# Editing a minibinder against a metallo-beta-lactamase domain protein

A phenylalanine on one of the target's strands is the landmark of this site: the starting binder pairs with its backbone and gathers nonpolar side chains around it. The target is a metallo-beta-lactamase domain-containing protein from a bioreactor metagenome, and the binder is a 79-residue minibinder. All structures and binding outcomes here are computed, not measured.

Target sequence: MCGVKFKIIHTPGHSPAHICVTTPDNVAYVGDALISYEVMRGSKLAYCVILREALESKEKLRNLNCNKYIVAHKGIYEDIFKLIDDNNDFFKEISVRVYNVINGTMTMEEIMRAVIKEFKISVKTIYKYNVLERMLRSYVEYLDETESIKLIMEDGFLKYIRNEEII

Starting binder: QNEDYEIELTEEQIAEAMDLAEEAADDDGTSEPSEFLGSGGMSKKDLKDLLKLFKNINNKSERLALAVWLYVSRVLRKQ

Predicted structure:
């Protein structure tokens, strides 16, 4: 018999191999490429592995032309353009707050401590610390890629400093 | 790969995808998700949340999108 065709859309960033699926009748499962308003309201930091790619993947979703979109964590939407805009604002605001904790030259561990304090995050386990570090690295890498900060080597440590010319 | 593509599934493969998703969602009254779906790159909590979403969706096309996503991600790509 004839098969049914589904579109597989490559949407990396939250994870390296993340995909979305669209059905022939224009229903999309977008997974973790977008986070719902409930998740944004409840989150101090948002998880992704590569923030630049996650933001690019969100823009790609504007072209799906579906009539329903299923977001992994509690949301079904008929129109995602505003959700995409609000996701972008949410992640970029977090990146600005991370930028603002960098003062002088700092190691990743010093930035971690500053972020924990600034965002008032309770870190009680090694597991939670490691998850937070992975999340934080995505923002620090994004800030470097957009030239808001720069990397230096100092006394055998990799350190980060604000690029005052950008701000 | 890193490129978008189309996948063609037979009615038999679609039925398999739906059955696997329904079985996993119905069996999870315990601490473990179904082994055939695995946890590959997704936390146990994330998989449980996804299967609860699937169980509570009544629209056929919405269930299909999610079931096919699981099938592609967990079954076809792992093979």
């Amino acid at each position: 018999m004839c098969g049914v065709k589904f579109k597989i859309i490559h949407t990396p960033g939250h994870s390296p191999a993340h995909i979305c699926v669209t059905t022939p009748d224009n229903v999309a499962y977008v997974g973790d490429a977008l986070i719902s308003y409930e998740v944004m309201r409840g989150s101090k930091l948002a998880y992704c592995v590569i923030l630049r790619e996650a933001l690019e993947s969100k823009e790609k979703l504007r072209n799906l032309n579906c009539n329903k979109y299923i977001v992994a964590h509690k949301g079904i939407y008929e129109d995602i353009f505003k959700l995409i805009d609000d996701n972008n604002d949410f992640f970029k605001e977090i990146s600005v707050r991370v930028y603002n904790v960098i003062n002088g030259t700092m190691t990743m561990e010093e930035i971690m401590r500053a972020v924990i304090k600034e965002f008032k995050i309770s870190v009680k386990t090694i597991y939670k610390y490691n998850v937070l570090e992975r999340m934080l690295r995505s923002y620090v890498e994004y800030l470097d890629e957009t030239e808001s900060i720069k990397l230096i080597m100092e006394d055998g440590f990799l350190k980060y400093i604000r690029n005052e010319e950008i701000i | 790969q890193n490129e978008d593509y189309e996948i063609e599934l037979t009615e038999e493969q679609i039925a398999e995808a739906m059955d696997l998703a329904e079985e996993a969602a119905d069996d999870d009254g315990t601490s473990e998700p179904s082994e055939f779906l695995g946890s590959g790159g997704m936390s146990k909590k994330d998989l449980k949340d996804l299967l609860k979403l699937f169980k509570n969706i009544n629209n056929k096309s919405e269930r299909l999108a999610l079931a096919v996503w699981l099938y592609v991600s967990r079954v076809l790509r792992k093979q």

The binder's first strand runs alongside target residues G3 to H10, including that phenylalanine, F6. Its third helix lies across target F6, I19, V21 and Y29, and its second helix reaches target Y29 and H73. Each trial edits the best design so far, called the reference, and is compared with it.

## Trial 1: A65P+S73H

When A65P+S73H is modeled, the complex is stabilized. Both positions lie in helix 3, where the original small residues only graze the target. Binder P65 now nestles against target V21, T23 and Y29, and binder H73 rests on target I19. Elsewhere, binder D49 gains a hydrogen bond to the target's own H73, while binder S61 loses one to target D25. Fuller packing probably explains the gain, though neither edit can be credited alone. This variant becomes the reference.

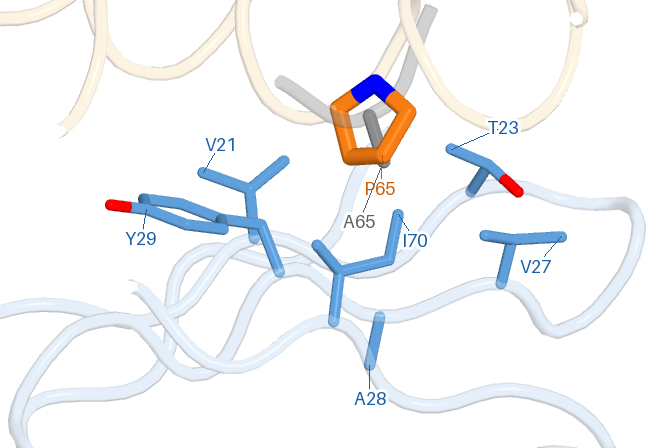
A65P, with the old side chain in gray, the new in orange, and target residues including V21, T23 and Y29 in blue. Throughout, dashed lines are the polar contacts of just the one model drawn; the discussion ignores those that don't recur across predictions.

## Trial 2: E8L

With E8L, the binder is predicted to bind about as strongly as the reference. Leucine keeps this strand position's contacts with target G3 and K5 and adds V4. The extra contact brings no evident benefit, and the edit is dropped.

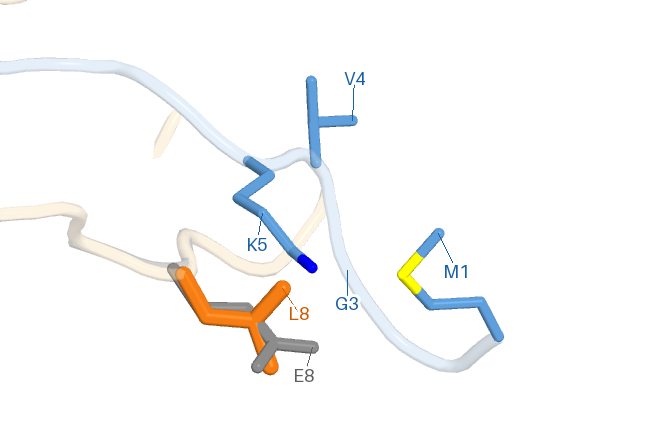
E8L beside target G3, V4 and K5.

## Trial 3: G41Y+D49Y

G41Y+D49Y is a predicted loss for binding. In helix 2, position 41 trades faint contact with target S15 and A17 for equally faint contact with Y127. Binder Y49 lies against target H73 and K74 but lacks the aspartate's hydrogen bond to that histidine. Binder F36 and L37 gain contacts, while L50 and L53 leave target Y29. The lost bond or a shifted helix may be responsible, but the edits' effects cannot be separated. Neither is kept.

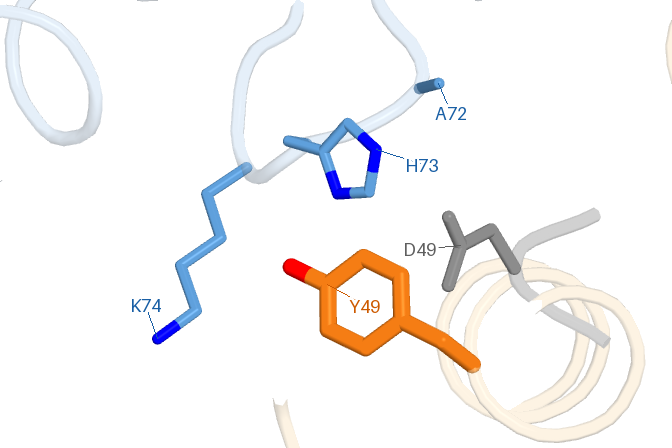
D49Y beside target A72, H73 and K74.

## Trial 4: I7V

In the I7V variant, the modeled interaction is preserved. Valine, like isoleucine, is beta-branched and suits a strand. It keeps the backbone hydrogen bond to target F6 and the packing against F6 and I8. The reference stays.

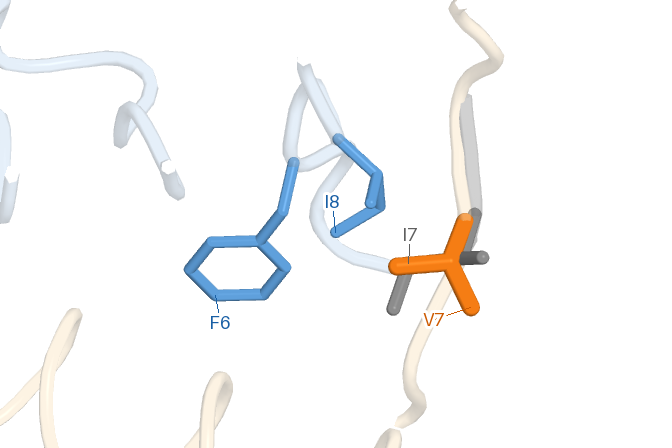
I7V beside target F6 and I8.

## Trial 5: P65D

When P65D is modeled, the complex is severely destabilized. Proline sits against target V21, T23 and Y29, whereas the aspartate variant cannot be placed reliably, so its contacts are unknown. A likely cause is the cost of stripping water from a charged group in this largely nonpolar patch. Proline stays.

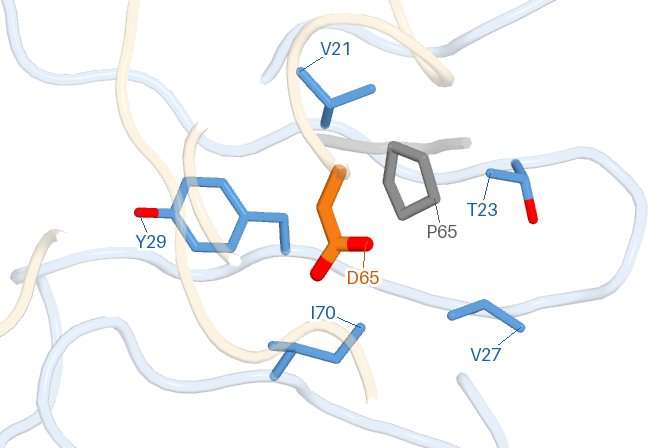
P65D laid onto the earlier design's pose, near target V21, T23 and Y29.

## Trial 6: L53T

With L53T, the binder is predicted to bind more strongly than the reference. This helix 2 leucine touches target Y29, I70 and A72; threonine instead hydrogen-bonds to the backbone of target H73. Binder K45, D49 and I57 also gain contacts with target Y47, D32 and I70, respectively. A smaller, polar residue may satisfy the target loop's backbone while letting its neighbors settle closer. L53T joins A65P+S73H in the reference.

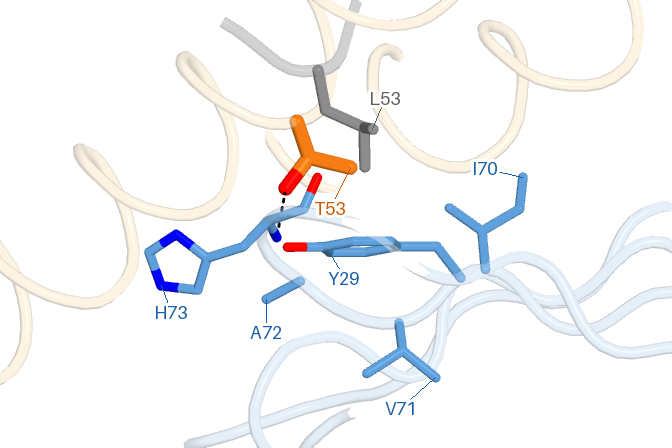
L53T among target Y29, I70, A72 and H73.

## Trial 7: E3H

E3H is binding-neutral in the prediction. The glutamate, in the binder's opening loop, has no lasting target contact, and histidine only brushes target H10. There seems to be little to gain or lose here, and the edit is dropped.

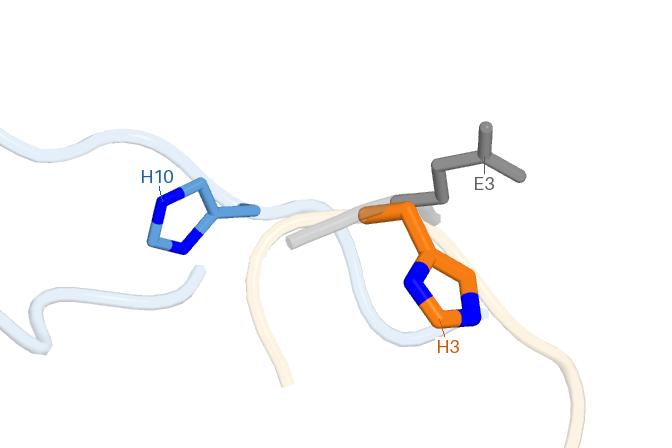
E3H near target H10.

## Trial 8: L66M

In the L66M variant, the computed interaction is preserved. Leucine in helix 3 touches target Y29 and I70, while methionine keeps only Y29. Binder I57 also loses target I70, suggesting that these particular I70 contacts are dispensable. The reference is unchanged.

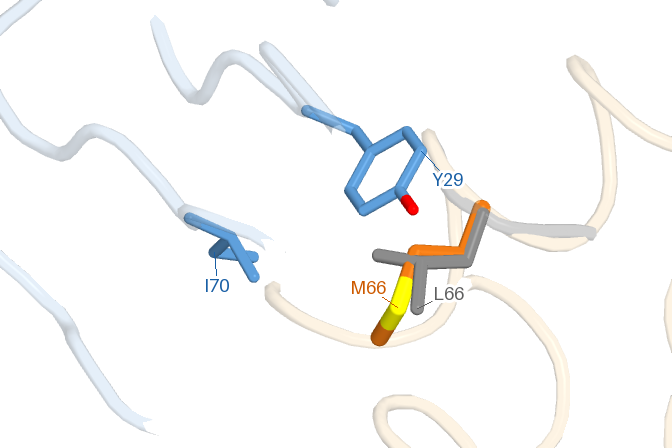
L66M beside target Y29 and I70.

## Trial 9: I7V+S61K

When I7V+S61K is modeled, the complex is about as stable as before. Valine retains the strand contacts. In helix 3, a serine that skims target V27 becomes a lysine forming a salt bridge with target D25. Surface salt bridges often add little because water competes for both charges, which may apply here. Neither edit is kept.

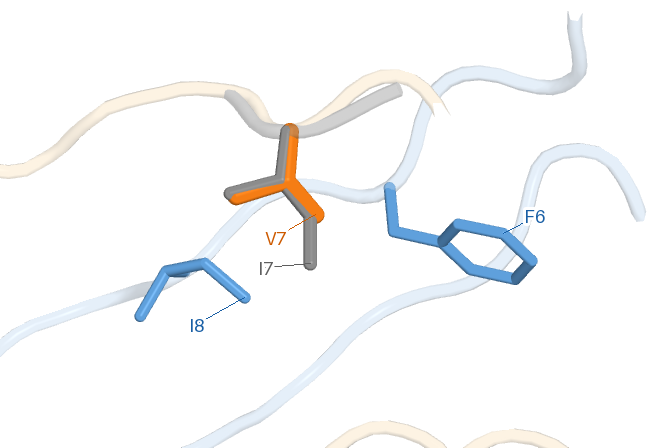
The I7V edit of this pair, with target F6 and I8.

## Trial 10: N2I+N58D

With N2I+N58D, the binder is expected to bind about as strongly as the reference. Both are loop positions: residue 2 touches target H10 before and after, and residue 58 has no persistent target contact in either form. Both edits are set aside.

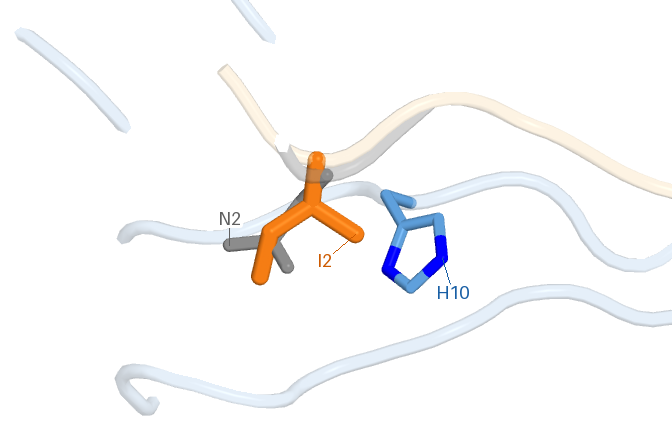
N2I beside target H10.

## Trial 11: P65Y

P65Y is a large predicted loss for binding. In the reference, proline fits among target V21, T23, V27, A28 and Y29; with tyrosine, no trustworthy arrangement of the complex emerges. The ring is probably too bulky. Together with P65D, this suggests a tight site suited to a compact, nonpolar residue. Proline stays.

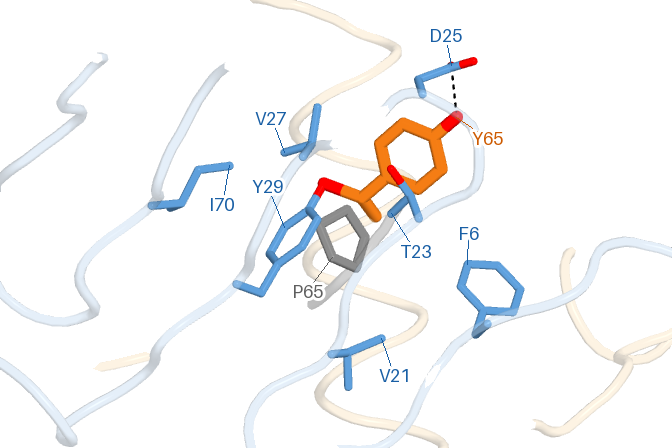
P65Y laid onto the earlier design's pose, near target V21, T23, V27 and Y29.

## Trial 12: I7V

In the I7V variant, now made with T53 present, the predicted interaction is again preserved. The backbone bond to target F6 and the contacts with F6 and I8 persist, so isoleucine's extra carbon appears unimportant. The reference keeps I7.

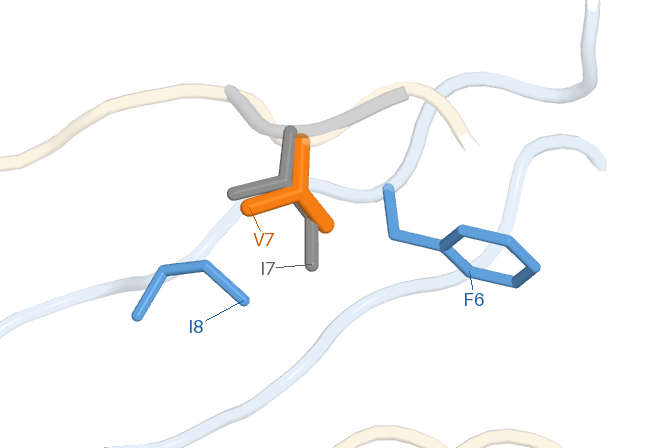
I7V against target F6 and I8.

## Trial 13: N2Y

When N2Y is modeled, the stability of the complex is essentially unaffected. Tyrosine leans on target H10, as asparagine does, and binder E6 gains contact with target K5. Given the similar result with isoleucine, this position seems permissive. The edit is dropped.

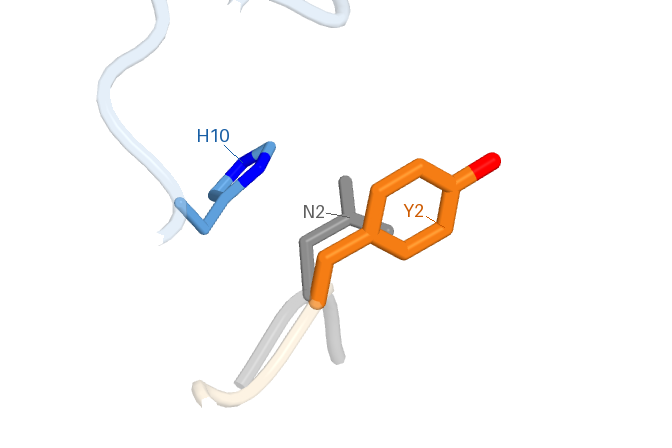
N2Y beside target H10.

## Trial 14: E35Y

With E35Y, the binder is predicted to bind about as strongly as the reference. The loop glutamate touches and hydrogen-bonds to target Y127. Tyrosine instead meets target Y47 and V131, with a backbone hydrogen bond to Y47, while binder N2 loses target H10. The gains and losses may simply cancel, and E35 stays.

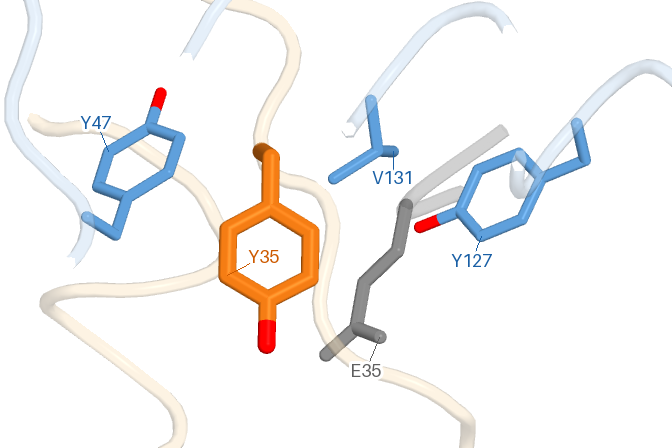
E35Y with the old binder laid onto the new pose, near target Y47, Y127 and V131.

## Trial 15: I7V+W69N

I7V+W69N is computed to be binding-neutral. Valine behaves as before. In helix 3, asparagine retains tryptophan's hydrogen bond to the backbone of target I19 and its contacts with I19, V21 and Y29, while binder H73 gains target A17. The large ring seems unnecessary when these interactions survive, at least alongside I7V. The reference stands.

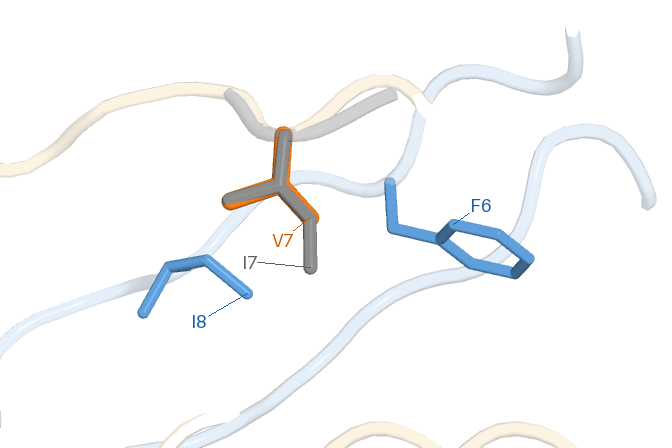
The I7V edit of this pair, beside target F6 and I8.

## Trial 16: D46K

In the D46K variant, the predicted interaction is greatly weakened. The helix 2 aspartate hydrogen-bonds to target H14 and S15 despite lying near the like-charged target D32. Lysine forms a salt bridge with D32 but gives up those bonds. Binder K45 also loses target Y47 and binder D49 loses target D32, although binder T53 gains a bond to the backbone of target A72. The aspartate's polar network apparently matters more than relieving the charge repulsion. The edit is rejected.

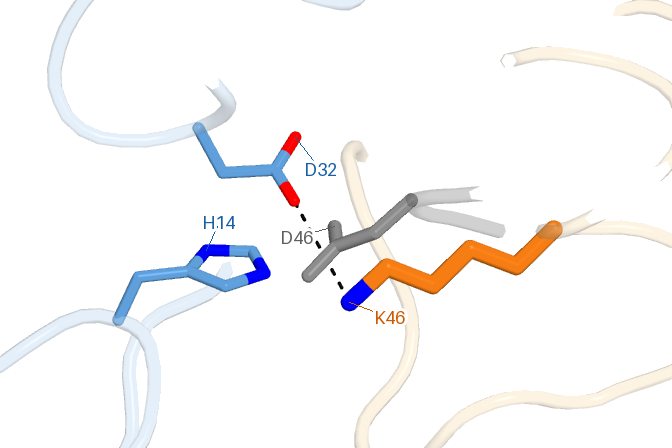
D46K with the old binder laid onto the new pose, near target H14 and D32.

## The final design

The best design carries L53T+A65P+S73H and is predicted to bind far better than the start.

Final binder: QNEDYEIELTEEQIAEAMDLAEEAADDDGTSEPSEFLGSGGMSKKDLKDLLKTFKNINNKSERLPLAVWLYVHRVLRKQ

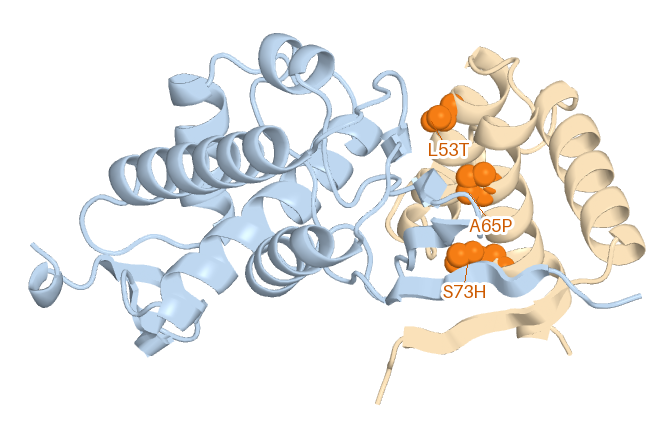
The final complex, with the target pale blue, the binder pale orange, and the side chains changed by L53T+A65P+S73H as orange spheres.

## What this target wants from a binder

The predictions favor a binder strand paired with target V4, F6 and I8 through positions 9, 7 and 5, with isoleucine or valine at 7. They also favor helix 3 lying closely over target I19, V21 and Y29, with compact proline at binder position 65, introduced together with histidine at 73. Leucine or methionine serves at 66, and tryptophan or asparagine can supply the hydrogen bond at 69.

On helix 2, the predictions favor short polar side chains that hydrogen-bond to the target's loops: aspartate at 46, threonine at 53 and, less certainly, aspartate at 49. The substitutions tried at binder positions 2, 3, 8, 35, 58 and 61 make little predicted difference.

The changes they disfavor are aspartate or a bulky aromatic at 65, the paired tyrosines at 41 and 49, and lysine at 46, where a tempting salt bridge comes at the cost of existing hydrogen bonds.